The target is a DUF1311 domain-containing protein from Cupriavidus.

Target sequence: MIVKHAAALAVLAGACQFANAADCMEQAVTTVQMQSCAQETFDAANAEYAQQYRKLTKVLNARERQQLNASQKSFLEYQRRACELETGRTSGGSIAGVAVQLCQARLTQWRTAELKRLTDCQEGDVSCRRP

Starting nanobody, numbered sequentially along the chain: QVQLQESGGGLVQAGGSLRLSCAASGSVSSIYMMDWDRQAPGKQRELVATIFNSGSTTYADSVKGRFTISRDNAKNTVYLQMNSLKPEDTAVYYCNALGELNEGLFEEYWGQGTQVTVSS

Here is the predicted structure of the unmutated complex.
């Protein structure tokens, strides 16, 4: 009983700990495992995003933080609509399916890279204007 | 809305200790991470320590081993224990937070600052 539960938990945890979204999904064999993997993939992407967002706020002035906030609201609306188009599902009012969560995670990772570029702007770079 | 109030700053001799406190009030359940920054005269603001809602912590290299960030969830308060203080640690220390209102929708909160002065 203990060995059975520990082995199953270790396999799931190990697969998700060592793998990106594709590897986790490749090892998932049940619907519950696929849903769990999609949620973990999104949660990991969102955690990286939150950290990058915070790093960026530390190098922006007050006006630029307001601009970041406004752009963030636009990104979230874009993400919702883009993932509805990609998967053929409406995200409102229900738990997002596996495909919707993976789409959201991918766009979150893209946004995180964009925020990292803005954070790493060198002063005087005309392609990336940071005060 | 979240409000942050720092306290515990003051004057201390080199080698001494201080404990800073940051009390959070308002919509505290939305807080995802809290951190301490500092700004010395004529210098840029520097991240000192971060604590996440998970309990994970990170530190700037300049303070590792001397400073400890911790949290008391019952009091919604974050602490910065500063030991083996040096004159170089003299700065205004700011408590800051990032809240998550919805998945991916963040809001930043900024403290007013508390002065720490380390005399030689």
């Amino acid at each position: 009983m203990i060995v059975k539960h520990a082995a199953a938990l270790a396999v799931l945890a190990g697969a998700c700990q060592f793998a990106n979204a594709a590897d986790c999904m490749e090892q998932a064999v049940t619907t519950v495992q696929m849903q769990s993997c999609a949620q973990e993939t999104f949660d990991a992407a969102n955690a990286e995003y939150a950290q990058q967002y915070r790093k960026l706020t530390k190098v922006l002035n007050a006006r630029e933080r307001q601009q970041l906030n406004a752009s963030q609201k636009s990104f979230l609306e874009y993400q919702r609509r883009a993932c509805e188009l990609e998967t053929g599902r409406t995200s409102g009012g229900s738990i997002a399916g596996v495909a919707v969560q993976l789409c959201q995670a991918r766009l979150t990772q893209w946004r995180t890279a964009e925020l990292k570029r803005l954070t790493d702007c060198q002063e005087g770079d005309v392609s990336c204007r940071r005060p | 809305q979240v409000q942050l109030q720092e306290s515990g700053g003051g004057l201390v001799q080199a080698g001494g200790s201080l404990r800073l406190s940051c009390a959070a009030s308002g919509s505290v359940s939305s807080i995802y991470m809290m951190d301490w920054d500092r700004q010395a005269p004529g210098k840029q603001r520097e991240l000192v320590a971060t604590i996440f809602n998970s309990g994970s912590t990170t530190y700037a290299d300049s303070v590792k081993g001397r400073f400890t960030i911790s949290r008391d969830n019952a009091k919604n308060t974050v602490y910065l224990q500063m030991n083996s203080l040096k004159p170089e640690d003299t700065a205004v220390y700011y408590c800051n937070a990032l809240g998550e209102l919805n998945e991916g929708l963040f809001e930043e909160y900024w403290g007013q600052g508390t002065q720490v002065t380390v005399s030689s």

All the complexes here are computer models, and the binding outcomes drawn from them are predictions rather than measurements.

Q: How would N53T+E103Q change the interaction with the target?

A: It is predicted to strengthen it. In CDR3, E103 rests on target F42 but brings its negative charge close to target D43. Neutral Q103 keeps the packing and adds a hydrogen bond to target Q104. Relief of repulsion is a plausible cause, although N53T, out of contact in CDR2, may contribute. This variant becomes the parent sequence.

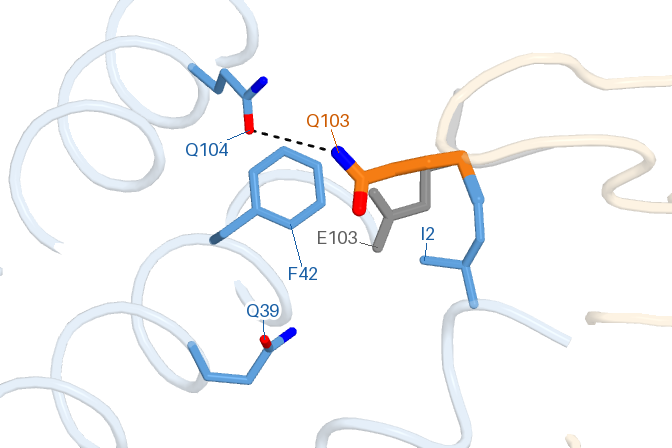
E103Q near target F42 and Q104, with the old side chain gray, the new one orange and target residues blue. Here and below, any dashes link polar atoms that lie close in one sampled model; the text follows the consensus of the predictions, so the two can differ.

Q: Is predicted binding worse or better with M33L+G99L?

A: Much worse. CDR1 position 33 moves from target A50 to R54, and binder F52 picks up target A47. Position 99 has no lasting contact either way. These contacts hardly explain the drop, but CDR3 may need glycine's flexibility. The parent sequence stays.

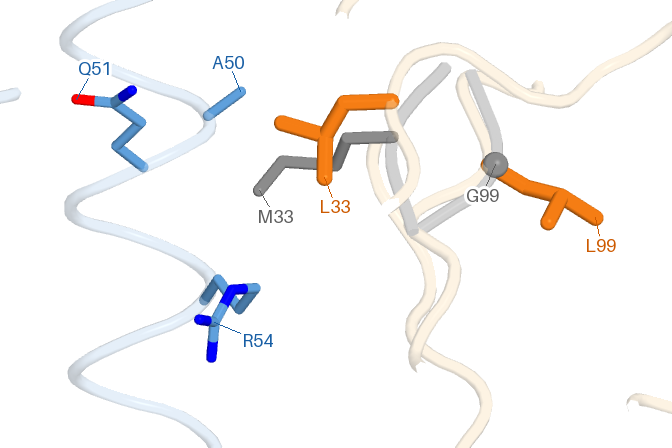
M33L+G99L with target A50, Q51 and R54.

Q: Is the E100I+F106K variant expected to retain less affinity than the parent sequence?

A: Yes, far less, and it has no reliable placement. In CDR3, E100 hydrogen-bonds to target N46, while F106 lies against target Y49, A50 and Y53. Isoleucine's side chain cannot form that bond, and charged lysine seems ill suited to a largely aromatic patch. Neither mutation is kept.

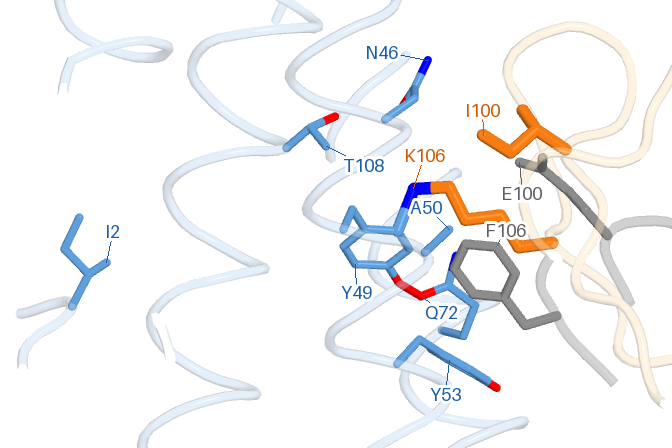
E100I+F106K with target N46, Y49, A50 and Y53.

Q: Is the modelled E100F+Y109L variant going to bind worse?

A: Yes, far worse, with no trustworthy complex. Binder Y109 only grazes target R54, so suspicion falls on again losing the bond from E100 to target N46, though this step cannot separate the two. Both are dropped.

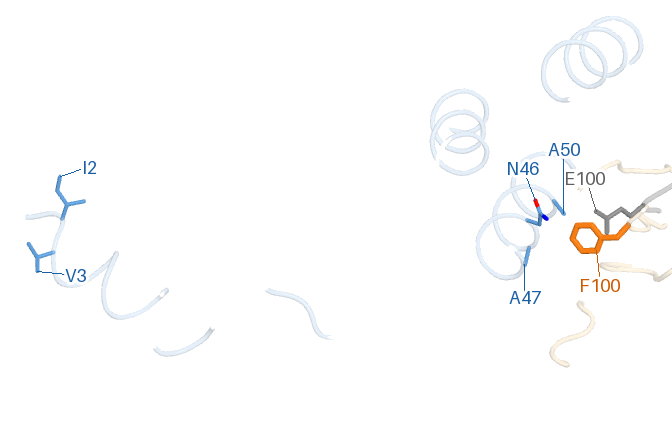
E100F with target N46, A47 and A50.

Q: If you tried D35I+N96S+L101F, what outcome for binding would you anticipate?

A: A steep predicted decline, with no dependable binding position. D35 in CDR1 forms salt bridges with target R54 and K58, and isoleucine would leave those charges facing a hydrocarbon. That is the likeliest cause, since in CDR3 N96 only brushes the same pair and L101 has no regular partner. The parent sequence stands.

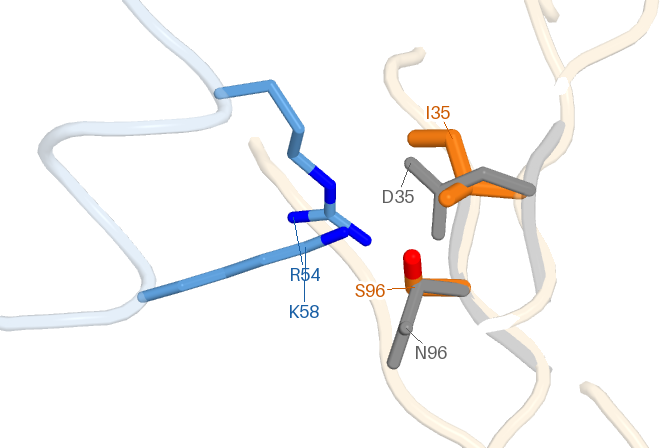
D35I+N96S laid onto the parent sequence's pose, with target R54 and K58.

Q: What's the predicted verdict on Y32I+M33Y+N102I?

A: Very unfavourable, and the binder cannot be placed with confidence. In the parent sequence, Y32 covers target A47 and A50, M33 also meets A50, and N102 is out of contact. Alanines let a partner approach closely, so reshaping both CDR1 side chains may spoil a snug fit. None is kept.

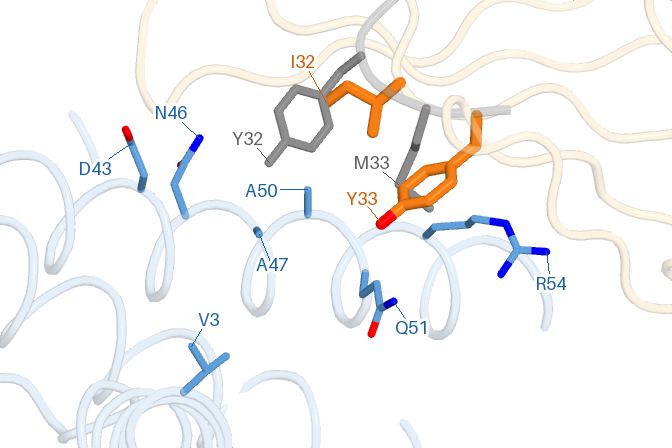
Y32I+M33Y with target A47, A50 and R54.

Q: How would N102S+E108A change the modelled interaction?

A: It would strengthen it, even though CDR3 gives up a salt bridge from E108 to target R65. The smaller A108 sits against target T57, and binder F106 gains contact with target N46. Position 102 touches nothing steadily. Perhaps the loop seats better, making an exposed ion pair dispensable. Both mutations enter the parent sequence.

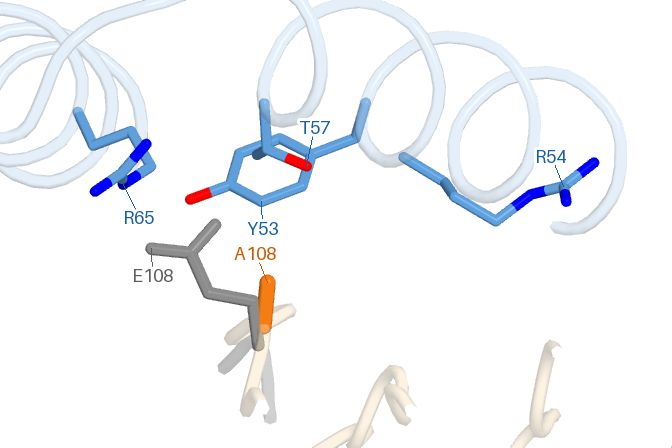
E108A with target T57 and R65.

Q: Is binding expected to be worse or better with M33L+F52Y+T57I?

A: Better. In CDR2, tyrosine's hydroxyl offers a polar partner to target Q51, and the packing of F52 becomes a hydrogen bond. Binder T50 also gains a hydrogen bond to target R54. Position 33 rests on R54 before and after, and binder position 57 stays out of contact. The new bonds may explain the gain, and all three mutations are carried forward. With M33L tolerated here, G99L looks the likelier cause of the earlier drop.

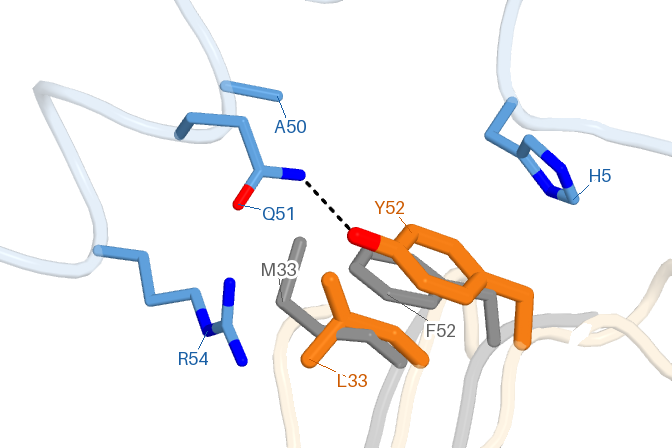
M33L+F52Y with target A50, Q51 and R54.

Q: Does the S30N+A108H variant retain less computed affinity than the parent sequence?

A: Yes, much less. The binder shifts, position 108 leaves target T57, and Y52 loses its bond to target Q51. Position 30 in CDR1 has no steady contact in either form, so the trigger is unclear. The variant is set aside.

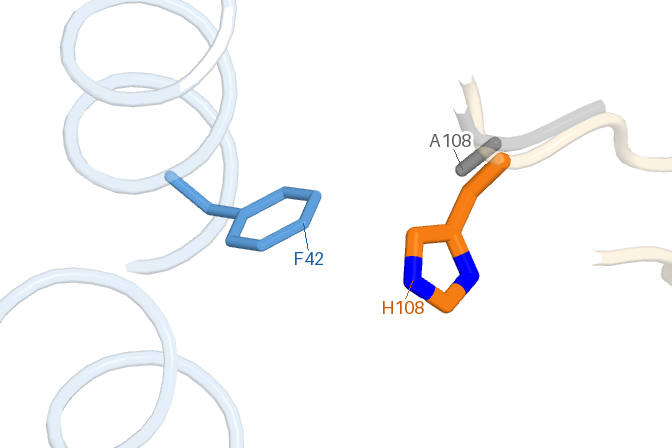
A108H with target F42, the old binder laid onto the new pose.

Q: Is the S102N+A108H variant predicted to bind worse?

A: No, about equally. This time H108 lies along target R54, T57 and K58 and hydrogen-bonds to that threonine, while binder Y32 loses target A50. Position 102 still has no partner. Histidine can evidently fit, which points to S30N, or the combination, in the previous step. The parent sequence is unchanged.

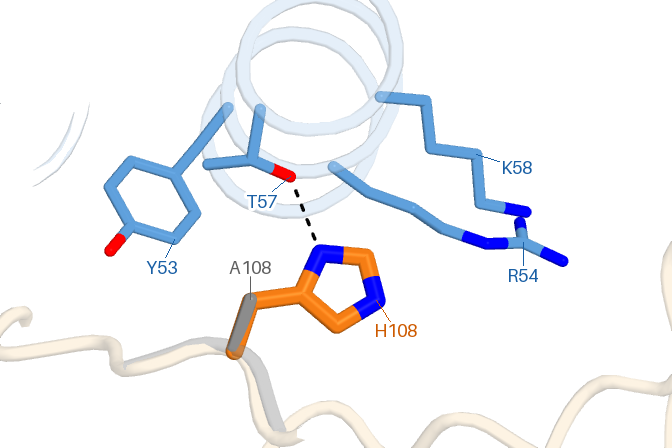
A108H with target Y53, R54, T57 and K58.

Q: If you tried I31E+Y52T+E100N, what would you anticipate for binding?

A: A large predicted decline, without a credible complex. Threonine is probably too short to replace Y52 at target Q51, and asparagine, though polar, may not reach target N46 as E100 does. I31 has no steady contact to lose. Two hydrogen bonds are at risk together, and nothing is kept.

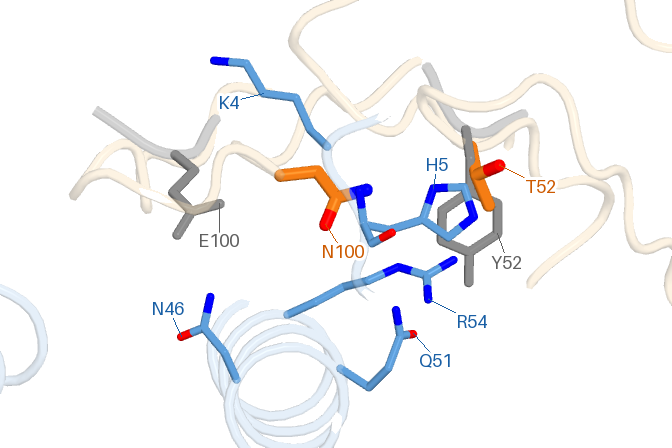
Y52T+E100N laid onto the parent sequence's pose, with target N46 and Q51.

Q: What's the computed verdict on L33Y+G104F+L105D?

A: Strongly unfavourable. Y33 still meets target R54, and F104 reaches target F42, A45, N46, Q104 and T108, where glycine makes only glancing contacts. But D105 puts a charge against hydrophobic target L76 and gives up leucine's packing on target Q72. The binder shifts, gaining contacts with target K58 and N69 but losing the hydrogen bonds of Y52 and the F106 backbone. The added bulk may displace more than it contributes, and the parent sequence stays.

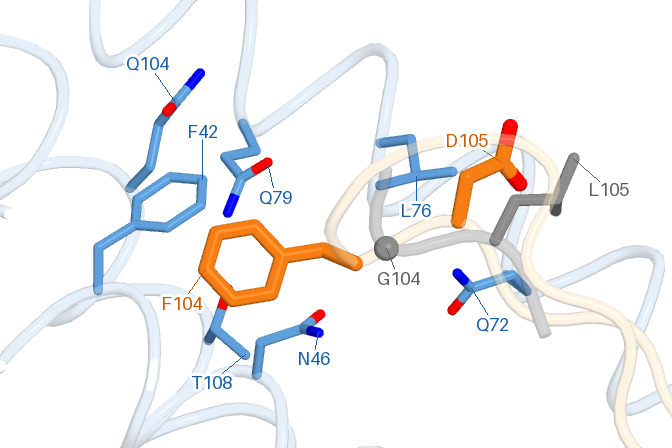
G104F+L105D with target F42, N46, Q72 and L76.

Q: How would Y32R+T53S+F106V change the interaction?

A: It is predicted to weaken it greatly. R32 only skims target A50, and position 53 remains out of contact. V106 keeps target Y49, A50 and Y53 but loses N46 and a backbone bond to Y53. The binder moves, breaking the bonds from Y52 and E100 and bringing its R45 near the like-charged target R65. The two lost rings may help hold it in register. All three mutations are dropped.

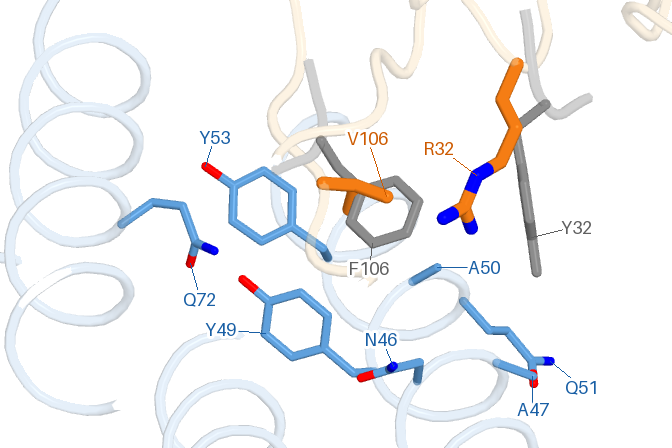
Y32R+F106V with target N46, Y49, A50 and Y53.

Q: Is modelled binding worse or better with T53N+A108H?

A: Neither; it is about unchanged. H108 again spreads over target R54, T57 and K58 with a hydrogen bond to the threonine, yet shows no advantage over alanine. Binder position 53 has no partner either way, so the neutral return to asparagine suggests that E103Q drives the first step's gain. The parent sequence holds.

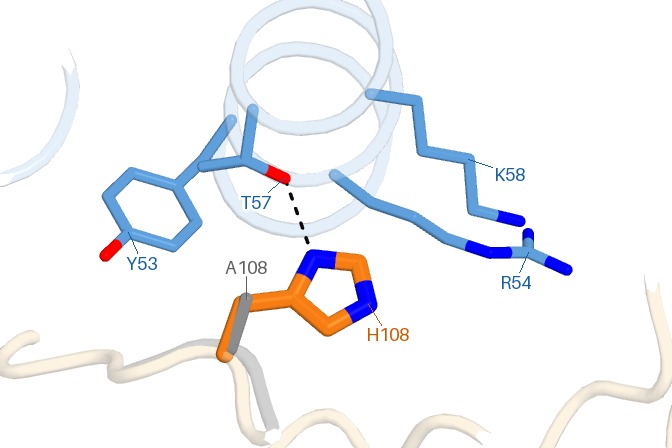
A108H beside target R54, T57 and K58.

Q: Is the Q103L+A108Y variant predicted to retain less affinity?

A: Yes, far less. L103 still packs against target F42, and Y108 covers target R54, T57 and K58, hydrogen-bonding to the lysine. These contacts do not account for the loss. Position 103 may need polarity, or tyrosine may be too large at 108. Neither is kept.

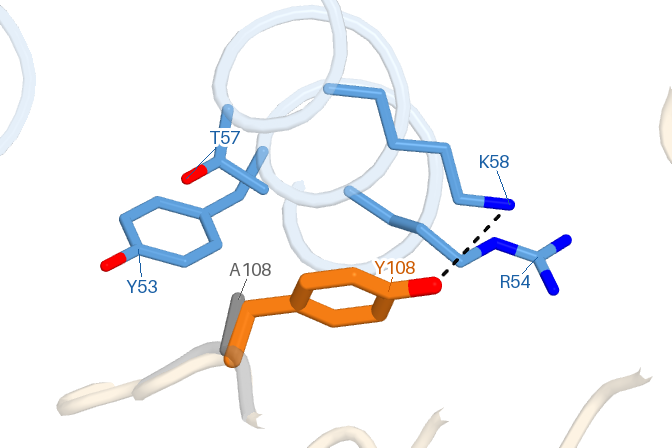
A108Y with target R54, T57 and K58.

Q: Is the S29D+L105S variant expected to bind worse?

A: Yes, much worse. Position 29 in CDR1 stays out of contact, but small, polar S105 hardly reaches target Q72 and L76, which leucine covers. Binder G104 takes over the backbone bond to Q72 from F106, and E107 meets target N69. Meanwhile Y32 and Y52 lose their contacts, and binder R45 approaches target R65. Leucine probably steadies the loop, and the parent sequence keeps it.

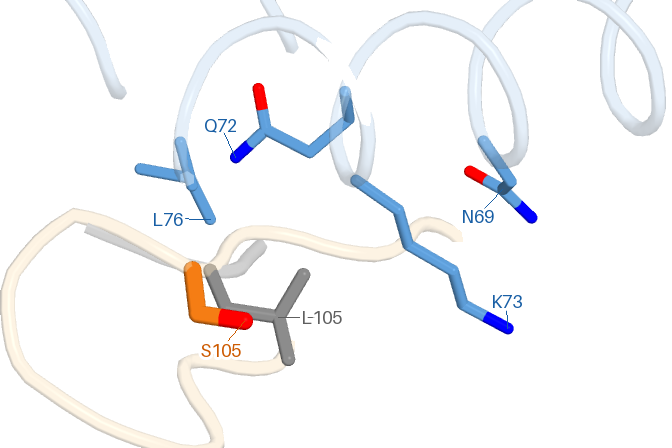
L105S with target Q72 and L76.

The best design carries M33L+F52Y+N53T+T57I+N102S+E103Q+E108A. It has a confidently modelled interface and is predicted to bind far better than the starting nanobody.

Its sequence: QVQLQESGGGLVQAGGSLRLSCAASGSVSSIYLMDWDRQAPGKQRELVATIYTSGSITYADSVKGRFTISRDNAKNTVYLQMNSLKPEDTAVYYCNALGELSQGLFEAYWGQGTQVTVSS

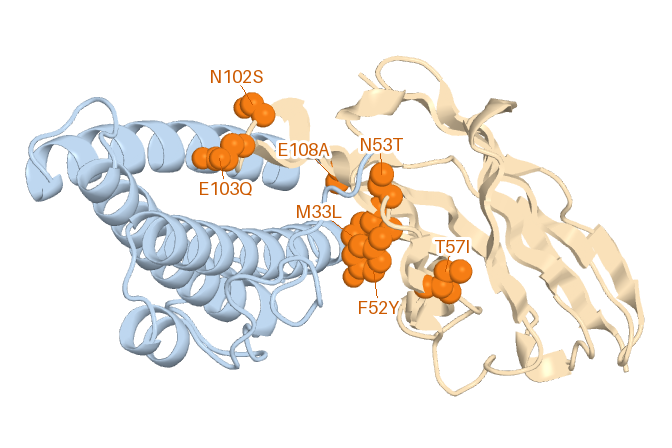
The whole final complex, target pale blue and binder pale orange, with side chains that differ from the start as orange spheres.

On this helical site, the predictions favor an aromatic F106 against target Y49, A50 and Y53, with hydrophobic L105 on target Q72 and L76. Binder Y32, L33, L98 and framework W110 extend the packing from target A50 to K58. Acidic D35 and framework D37 answer the target's basic patch at R54 and K58, while T50, Y52 and E100 supply hydrogen bonds to target R54, Q51 and N46 respectively. Position 103 does best neutral and polar, and alanine suffices at 108, where histidine can be tolerated.

The predictions discourage a negative charge near target D43, bulk in place of binder G99 or G104, polar residues at 105, and replacing Y32, D35, E100 or F106. Because the mutations come in groups, these preferences are inferences. Extra contacts alone are a poor guide, and the variants that shift the binder and break its existing hydrogen bonds are all predicted to bind far worse.